# Mutational analysis of a nanobody designed against an anti-sigma factor antagonist

The target is the anti-sigma factor antagonist from Saccharothrix.

Target sequence: MAEQPDVERALSLETTETDGVVVVAVVGEVDMATSPPVRAEVSRRLDARPAALVLDLRRVVFFGTTGISMLVEAEHHARRLGVPLGIAANQACVLRPLAATEVDTLLTVRPDPAAAIEAVLPESQ

Starting nanobody (numbered sequentially, not by an antibody scheme): EVQLAESGGGLVEPGGSLRLSCAASGRSSGFALFGWGRQAPGKQRELVATILSDDQQLYVDSVKGRFTISRDNAKNTVYLQMNSLKPEDTAVYYCNAFPDSHRSSDDVSWGQGTQVTVSS

All structures and effects on binding are computational predictions, not measurements.

## Round 1: p.Asp54Ser

The CDR2 mutation p.Asp54Ser is predicted to stabilize the complex substantially. Asp54 only grazes target Ser69, and Ser54 makes no consistent contact, while binder Thr50 gains packing against target Leu106. The local contacts do not explain so large an effect, although removing a carboxylate near a helix that carries target Glu73 and Glu75 may relieve repulsion. Ser54 enters the baseline, the best design so far.

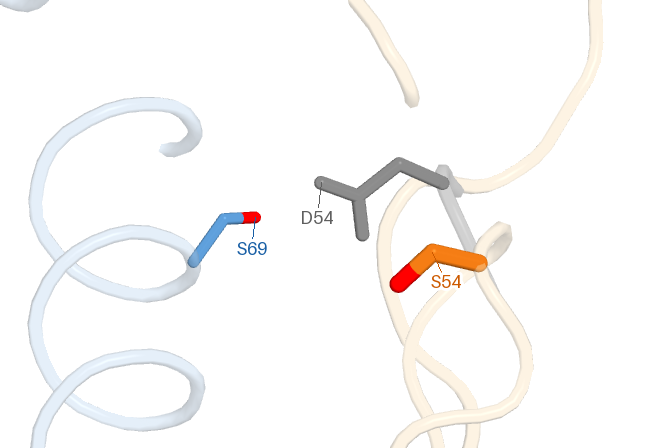
Close-up of p.Asp54Ser, with the old side chain in gray, the new one in orange and target Ser69 in blue. Here and below, any dashes link polar atoms that lie close in one sampled model; the description keeps to bonds found in a majority of the models.

## Round 2: p.Leu52Ala and p.Leu58Met

Together, p.Leu52Ala and p.Leu58Met in CDR2 underperform the baseline by a wide margin in silico. Leu52 normally rests on target Ser69, Val72 and Glu73, and Leu58 on target Val72, Glu75, His76, Arg79 and Leu106. The variant cannot be placed reliably on the target. A short alanine and a flexible methionine probably cover the nonpolar surface around target Val72 less well, but their effects cannot be separated. Both leucines stay.

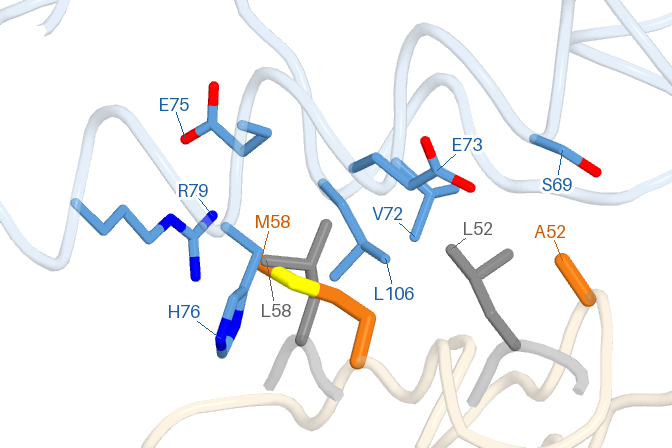
Mutations p.Leu52Ala and p.Leu58Met, with target Ser69, Val72, Glu73, Glu75, His76, Arg79 and Leu106.

## Round 3: p.Val108Leu

Predicted affinity decreases sharply with p.Val108Leu in CDR3. Both side chains lie against target Ala100 and Thr101, and the one contact lost is elsewhere, between binder Thr50 and target Leu106. These contacts offer little explanation. The site may suit a compact, beta-branched residue, with the longer leucine shifting the binder. Val108 is retained.

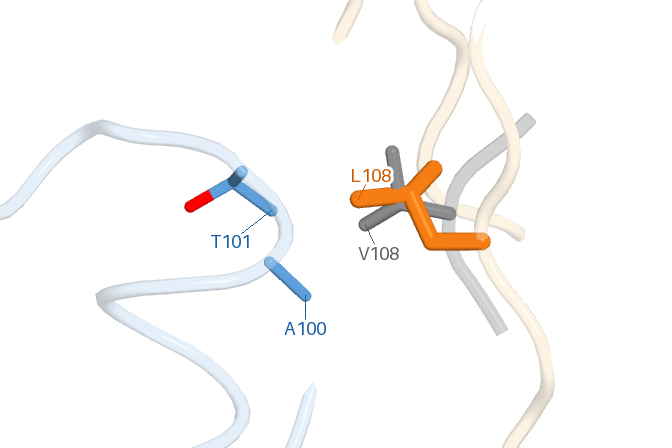
The p.Val108Leu site beside target Ala100 and Thr101.

## Round 4: p.Gln56Arg

In CDR2, p.Gln56Arg is predicted to destabilize the complex strongly. Gln56 packs against target Glu73 and His76, whereas Arg56 keeps only His76 and forms no salt bridge with the glutamate. The long, charged side chain appears to give up packing without gaining an ion pair. The baseline is unchanged.

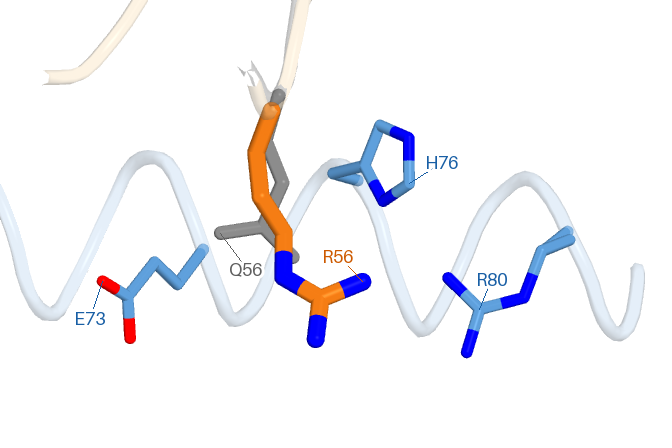
View of p.Gln56Arg with target Glu73, His76 and Arg80.

## Round 5: p.Leu52Lys and p.Phe98Tyr

Combining p.Leu52Lys in CDR2 with p.Phe98Tyr in CDR3 greatly decreases predicted affinity. In the baseline, Leu52 covers target Ser69, Val72 and Glu73, and Phe98 meets target Thr65, Ile68 and Thr101. No credible binding mode emerges for the variant. Both mutations add polar groups at packing positions, where shedding water could be costly, and either could be responsible. Neither is kept.

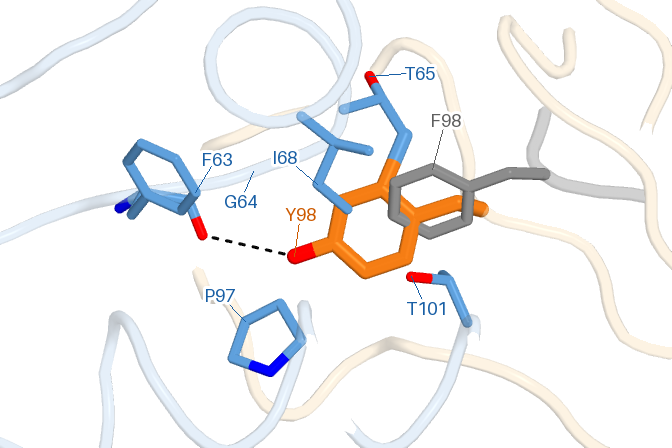
The p.Phe98Tyr site among target Phe63, Gly64, Thr65, Ile68, Pro97 and Thr101.

## Round 6: p.Thr50Arg and p.Asp100Val

The variant carrying p.Thr50Arg in CDR2 and p.Asp100Val in CDR3 severely underperforms in silico. Beforehand, Thr50 sits against target Leu106 and Asp100 just brushes target Thr65; afterward, the binder's position is too uncertain to assign contacts. Crowding a large cation against a nonpolar patch is a plausible cause, though the arginine is not tested alone. The pair is discarded.

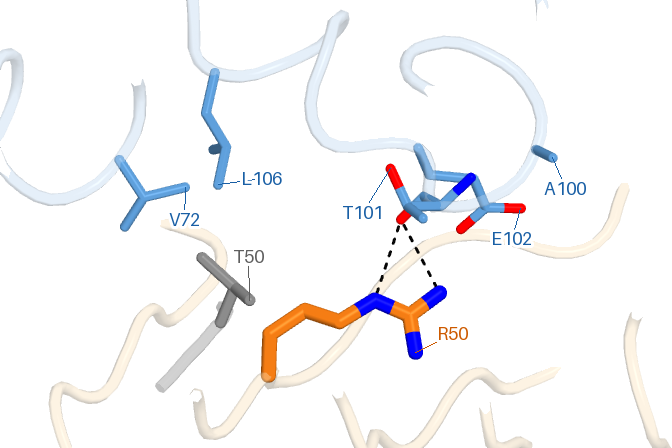
Mutation p.Thr50Arg, shown with target Val72, Ala100, Thr101, Glu102 and Leu106.

## Round 7: p.Asp55Glu and p.Ser101Gly

With p.Asp55Glu in CDR2 and p.Ser101Gly in CDR3, predicted affinity increases. Neither Asp55 nor Glu55 has a lasting contact with the target. Binder Ser101 makes a backbone hydrogen bond to target Thr65, which Gly101 only skims. Elsewhere, binder Ser105 gains packing on target Pro97, and binder Thr50 leaves target Leu106.

Glycine may let CDR3 settle into a more favorable shape, but a contribution from Glu55 cannot be excluded. The result also suggests that the lost Thr50 contact alone does not explain round 3. Both mutations join the baseline.

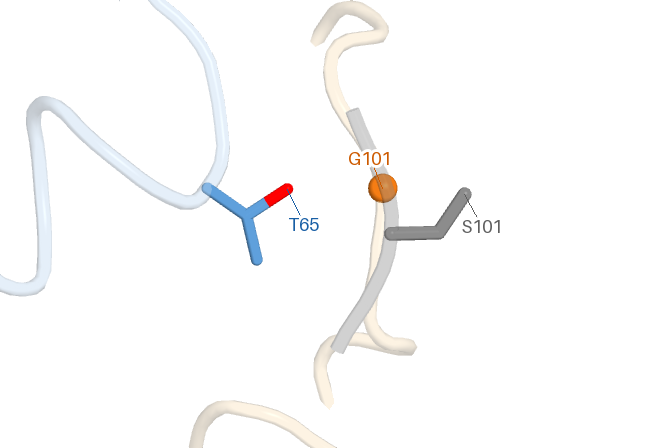
The p.Ser101Gly site next to target Thr65.

## Round 8: p.Leu33Phe and p.Phe98Tyr

Pairing p.Leu33Phe in CDR1 with p.Phe98Tyr in CDR3 is predicted to destabilize the complex. Leu33 is in marginal contact with target Ile68, Val72 and Val103, while Phe33 packs against target Ile68, Thr101 and Val103. Tyr98 preserves the phenylalanine's contacts with target Thr65, Ile68 and Thr101 but loses Gly64. Binder Thr50 regains target Leu106.

The added packing brings no net benefit, perhaps because two enlarged side chains compete for space over target Ile68 and Thr101, or because the hydroxyl is poorly accommodated. The baseline keeps Leu33 and Phe98.

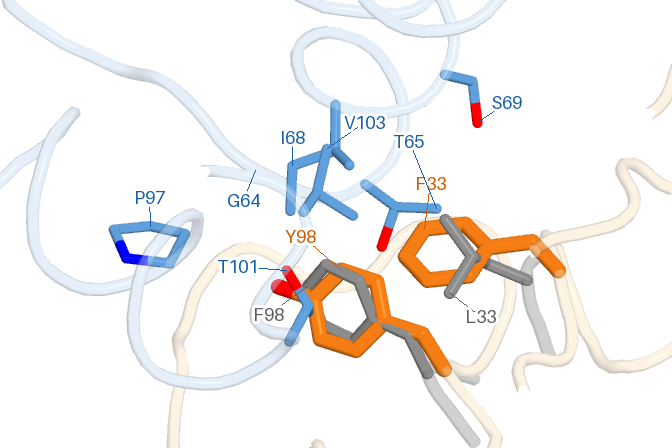
Mutations p.Leu33Phe and p.Phe98Tyr, with target residues including Gly64, Thr65, Ile68, Thr101 and Val103.

## Round 9: p.His102Tyr

The CDR3 mutation p.His102Tyr leaves predicted affinity essentially unchanged. His102 lightly touches target Gly64 and Thr65. Tyr102 forms hydrogen bonds with Thr65, including a backbone-to-backbone bond, while binder Phe98 loses its packing on target Gly64. The gain and loss may offset each other, and the mutation is not adopted.

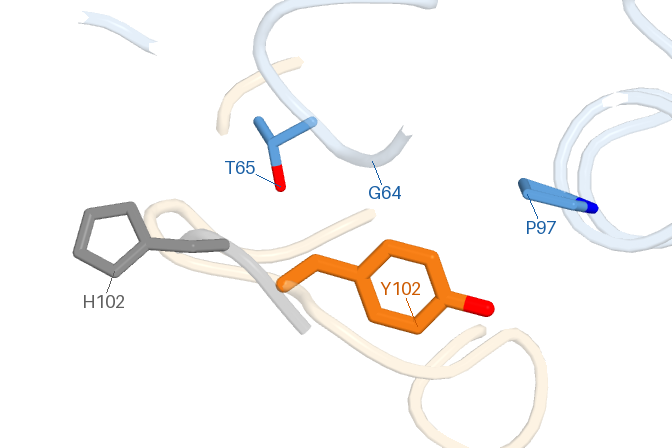
View of p.His102Tyr with target Gly64, Thr65 and Pro97, the old binder superimposed on the new pose.

## Round 10: p.Gly101Val

In silico, p.Gly101Val in CDR3 performs on a par with the baseline. The glycine's faint contact with target Thr65 gives way to no persistent contact for valine, and binder Phe98 again loses target Gly64. The position seems to contribute little directly, and its tolerance of valine argues against a strict need for glycine's flexibility. Gly101 remains.

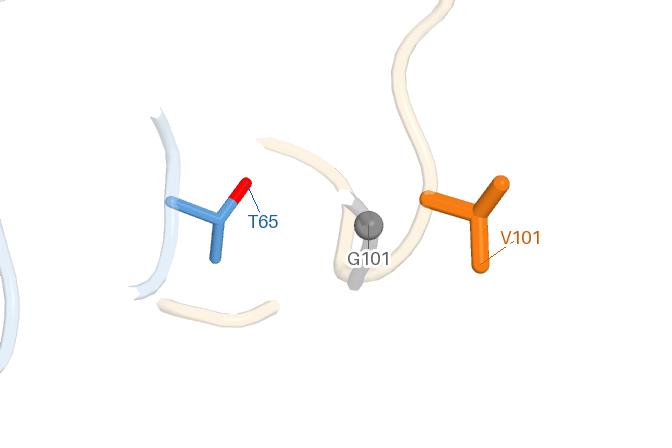
The p.Gly101Val site and target Thr65.

## Round 11: p.Leu58Gly

A large decrease in predicted affinity follows p.Leu58Gly in CDR2. Leu58 bridges target Val72, Glu75, His76 and Arg79 on one helix and target Leu106 on another, and without its side chain no dependable complex is modelled. This single mutation points to Leu58 as an anchor, probably through nonpolar packing, although glycine may also loosen the local backbone. The baseline stands.

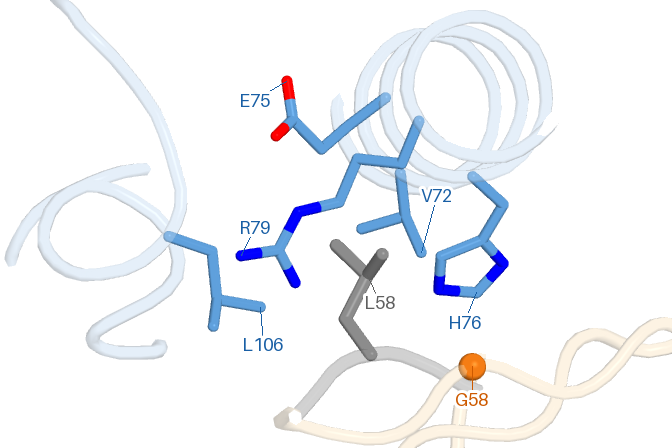
Mutation p.Leu58Gly facing target Val72, Glu75, His76, Arg79 and Leu106.

## Round 12: p.Leu58Lys and p.Val108Met

Introducing p.Leu58Lys in CDR2 and p.Val108Met in CDR3 is predicted to destabilize the complex severely. The mutations affect separate patches, since Leu58 lies around target Val72 and Leu106, and Val108 on target Ala100 and Thr101. The variant has no well-defined orientation on the target. Lysine would bring positive charge near target Arg79, and methionine, like leucine in round 3, may be too long at binder position 108. Either could account for the result, and both are dropped.

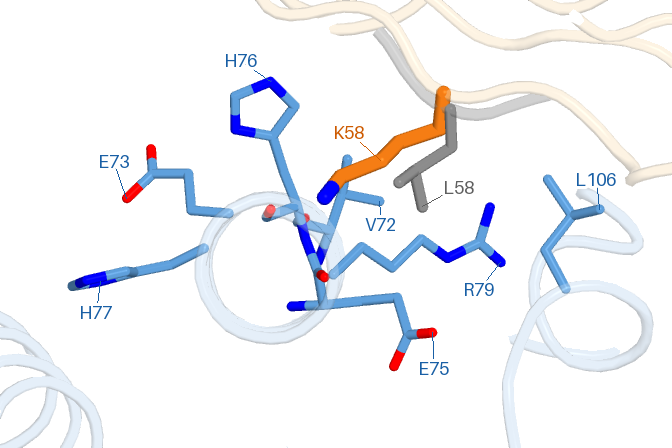
The p.Leu58Lys site, with the variant overlaid on the earlier design's pose, near target Val72, Glu75, His76, Arg79 and Leu106.

## Round 13: p.Leu33Ala and p.Gly101Leu

The combination of p.Leu33Ala in CDR1 and p.Gly101Leu in CDR3 greatly underperforms in silico. Both original residues make only glancing contacts, Leu33 with target Ile68, Val72 and Val103, and Gly101 with target Thr65. Even so, the variant yields no trustworthy binding geometry. The earlier tolerance of binder Val101 casts suspicion on Ala33, which may leave a cavity, but a penalty from the larger Leu101 remains possible. Neither is carried forward.

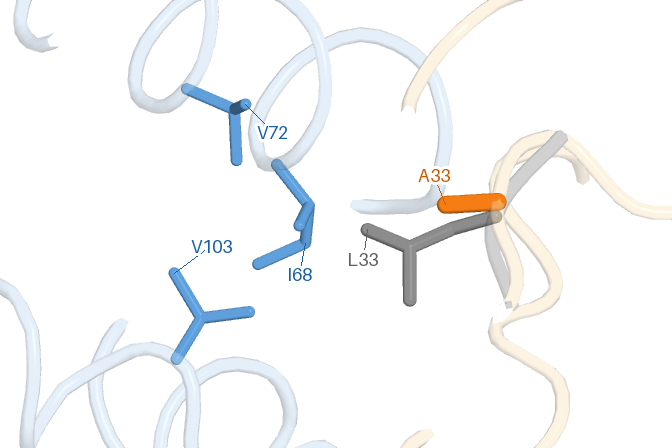
The p.Leu33Ala site, with the variant overlaid on the earlier design's pose, beside target Ile68, Val72 and Val103.

## Round 14: p.Leu58Gly and p.Gly101Asp

Predicted affinity decreases steeply when p.Leu58Gly is combined with p.Gly101Asp. The first removes the CDR2 side chain spanning target Val72 and Leu106, and the second adds a charge to CDR3 near target Thr65. The binder's placement is again unresolved. Because p.Leu58Gly does this on its own, the round says little about Asp101. The baseline is retained.

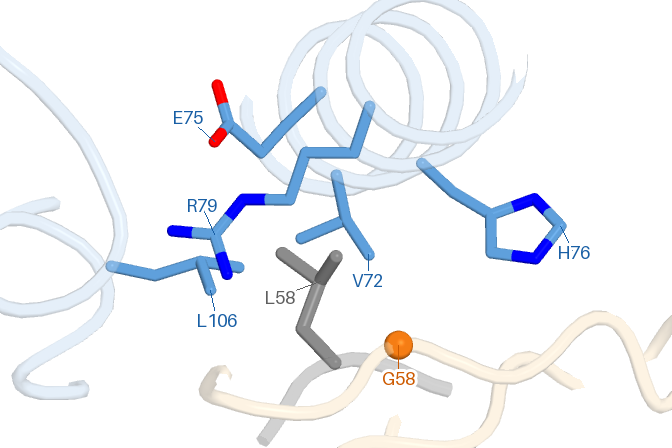
View of p.Leu58Gly with target Val72, Glu75, His76, Arg79 and Leu106.

## Round 15: p.Gln56Val

The CDR2 mutation p.Gln56Val outperforms the baseline in silico. Gln56 at this stage packs against and hydrogen-bonds to target His76. Val56 gives up the bond but packs on both target Glu73 and His76. Binder Val60 also gains contact with target Leu106, while binder Phe98 loses target Gly64. Taken with the arginine of round 4, this suggests that a short, nonpolar side chain fits this helix face better than a long, polar one. Val56 enters the baseline.

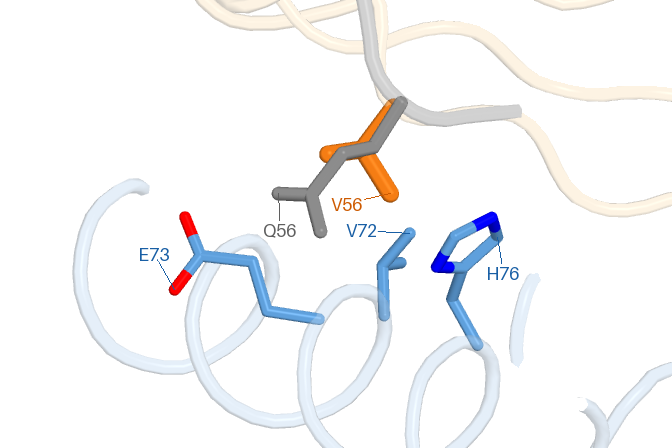
Mutation p.Gln56Val alongside target Val72, Glu73 and His76.

## Round 16: p.Leu58Phe and p.Gly101Ser

Applied together, p.Leu58Phe in CDR2 and p.Gly101Ser in CDR3 are predicted to destabilize the complex substantially. Phe58 keeps target Glu75, Arg79 and Leu106 but loses Val72 and His76. Binder Thr50 and Val60 lose their packing on target Val72 and Leu106, respectively, and binder Tyr59 loses its backbone hydrogen bond to target Arg79.

Binder Ser101 turns the glycine's slight contact with target Thr65 into a backbone hydrogen bond, and binder Pro99 gains one with the same residue, but these do not compensate. The rigid phenyl ring probably displaces CDR2, although its effect is not isolated. Both mutations are set aside.

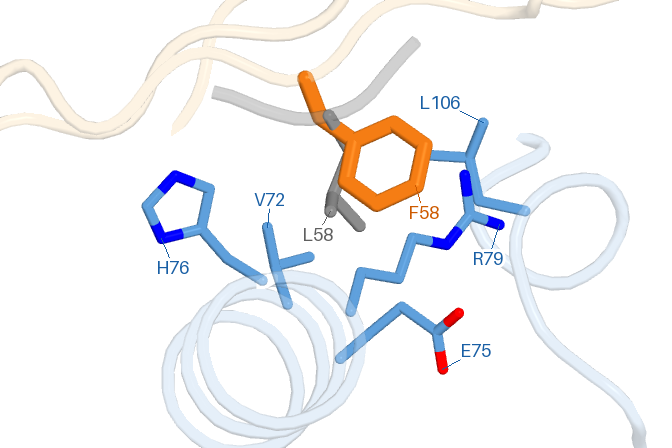
The p.Leu58Phe site with target Val72, Glu75, His76, Arg79 and Leu106.

## Final design and interface preferences

The best design is that of round 15, carrying p.Asp54Ser, p.Asp55Glu, p.Gln56Val and p.Ser101Gly. It far outperforms the starting nanobody in silico, and its interface is predicted with confidence.

Final sequence: EVQLAESGGGLVEPGGSLRLSCAASGRSSGFALFGWGRQAPGKQRELVATILSSEVQLYVDSVKGRFTISRDNAKNTVYLQMNSLKPEDTAVYYCNAFPDGHRSSDDVSWGQGTQVTVSS

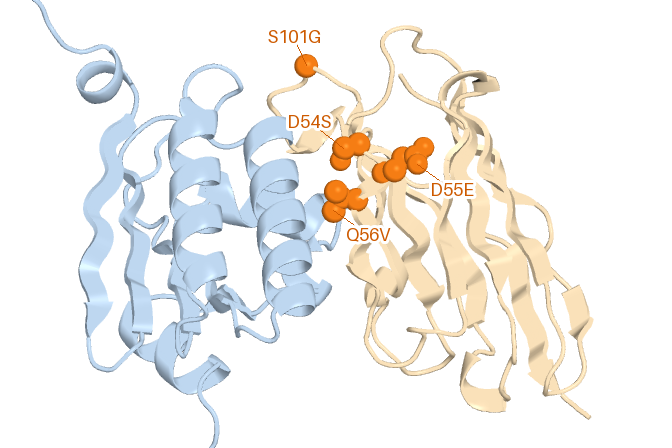
The whole final complex, with the target in pale blue, the binder in pale orange and side chains that differ from the start as orange spheres.

Along the target helix from Ser69 to Arg79, and at neighboring Leu106, the predictions favor aliphatic side chains of closely matched size. Binder Leu58 is the best-supported anchor, as every variant replacing it fares much worse. Binder Leu52, Val56, Thr50 and Val60 extend this packing, and Tyr59 adds a backbone hydrogen bond to target Arg79. At the edge, neutral serine is preferred to aspartate at binder position 54.

On the adjoining surface, the favored binder keeps aromatic Phe98 on target Thr65, Ile68 and Thr101, Leu33 on target Ile68, and compact Val108 on target Ala100 and Thr101. Binder framework residues Leu47 and Trp110 pack on target Glu102, which also forms a salt bridge with binder Arg45, though these positions are untested.

The predictions disfavor removing the side chain at binder position 58, lengthening it at 108 and placing arginine at 56. With less certainty, because the mutations come in pairs, they also disfavor positive charge at 50, 52 or 58, aromatic bulk at 33 or 58, alanine at 33 or 52, and tyrosine at 98. Binder positions 101 and 102 tolerate some variation, but extra hydrogen bonds to target Thr65 bring no evident gain. Overall, the predictions favor close nonpolar fit over added bulk or additional polar contacts.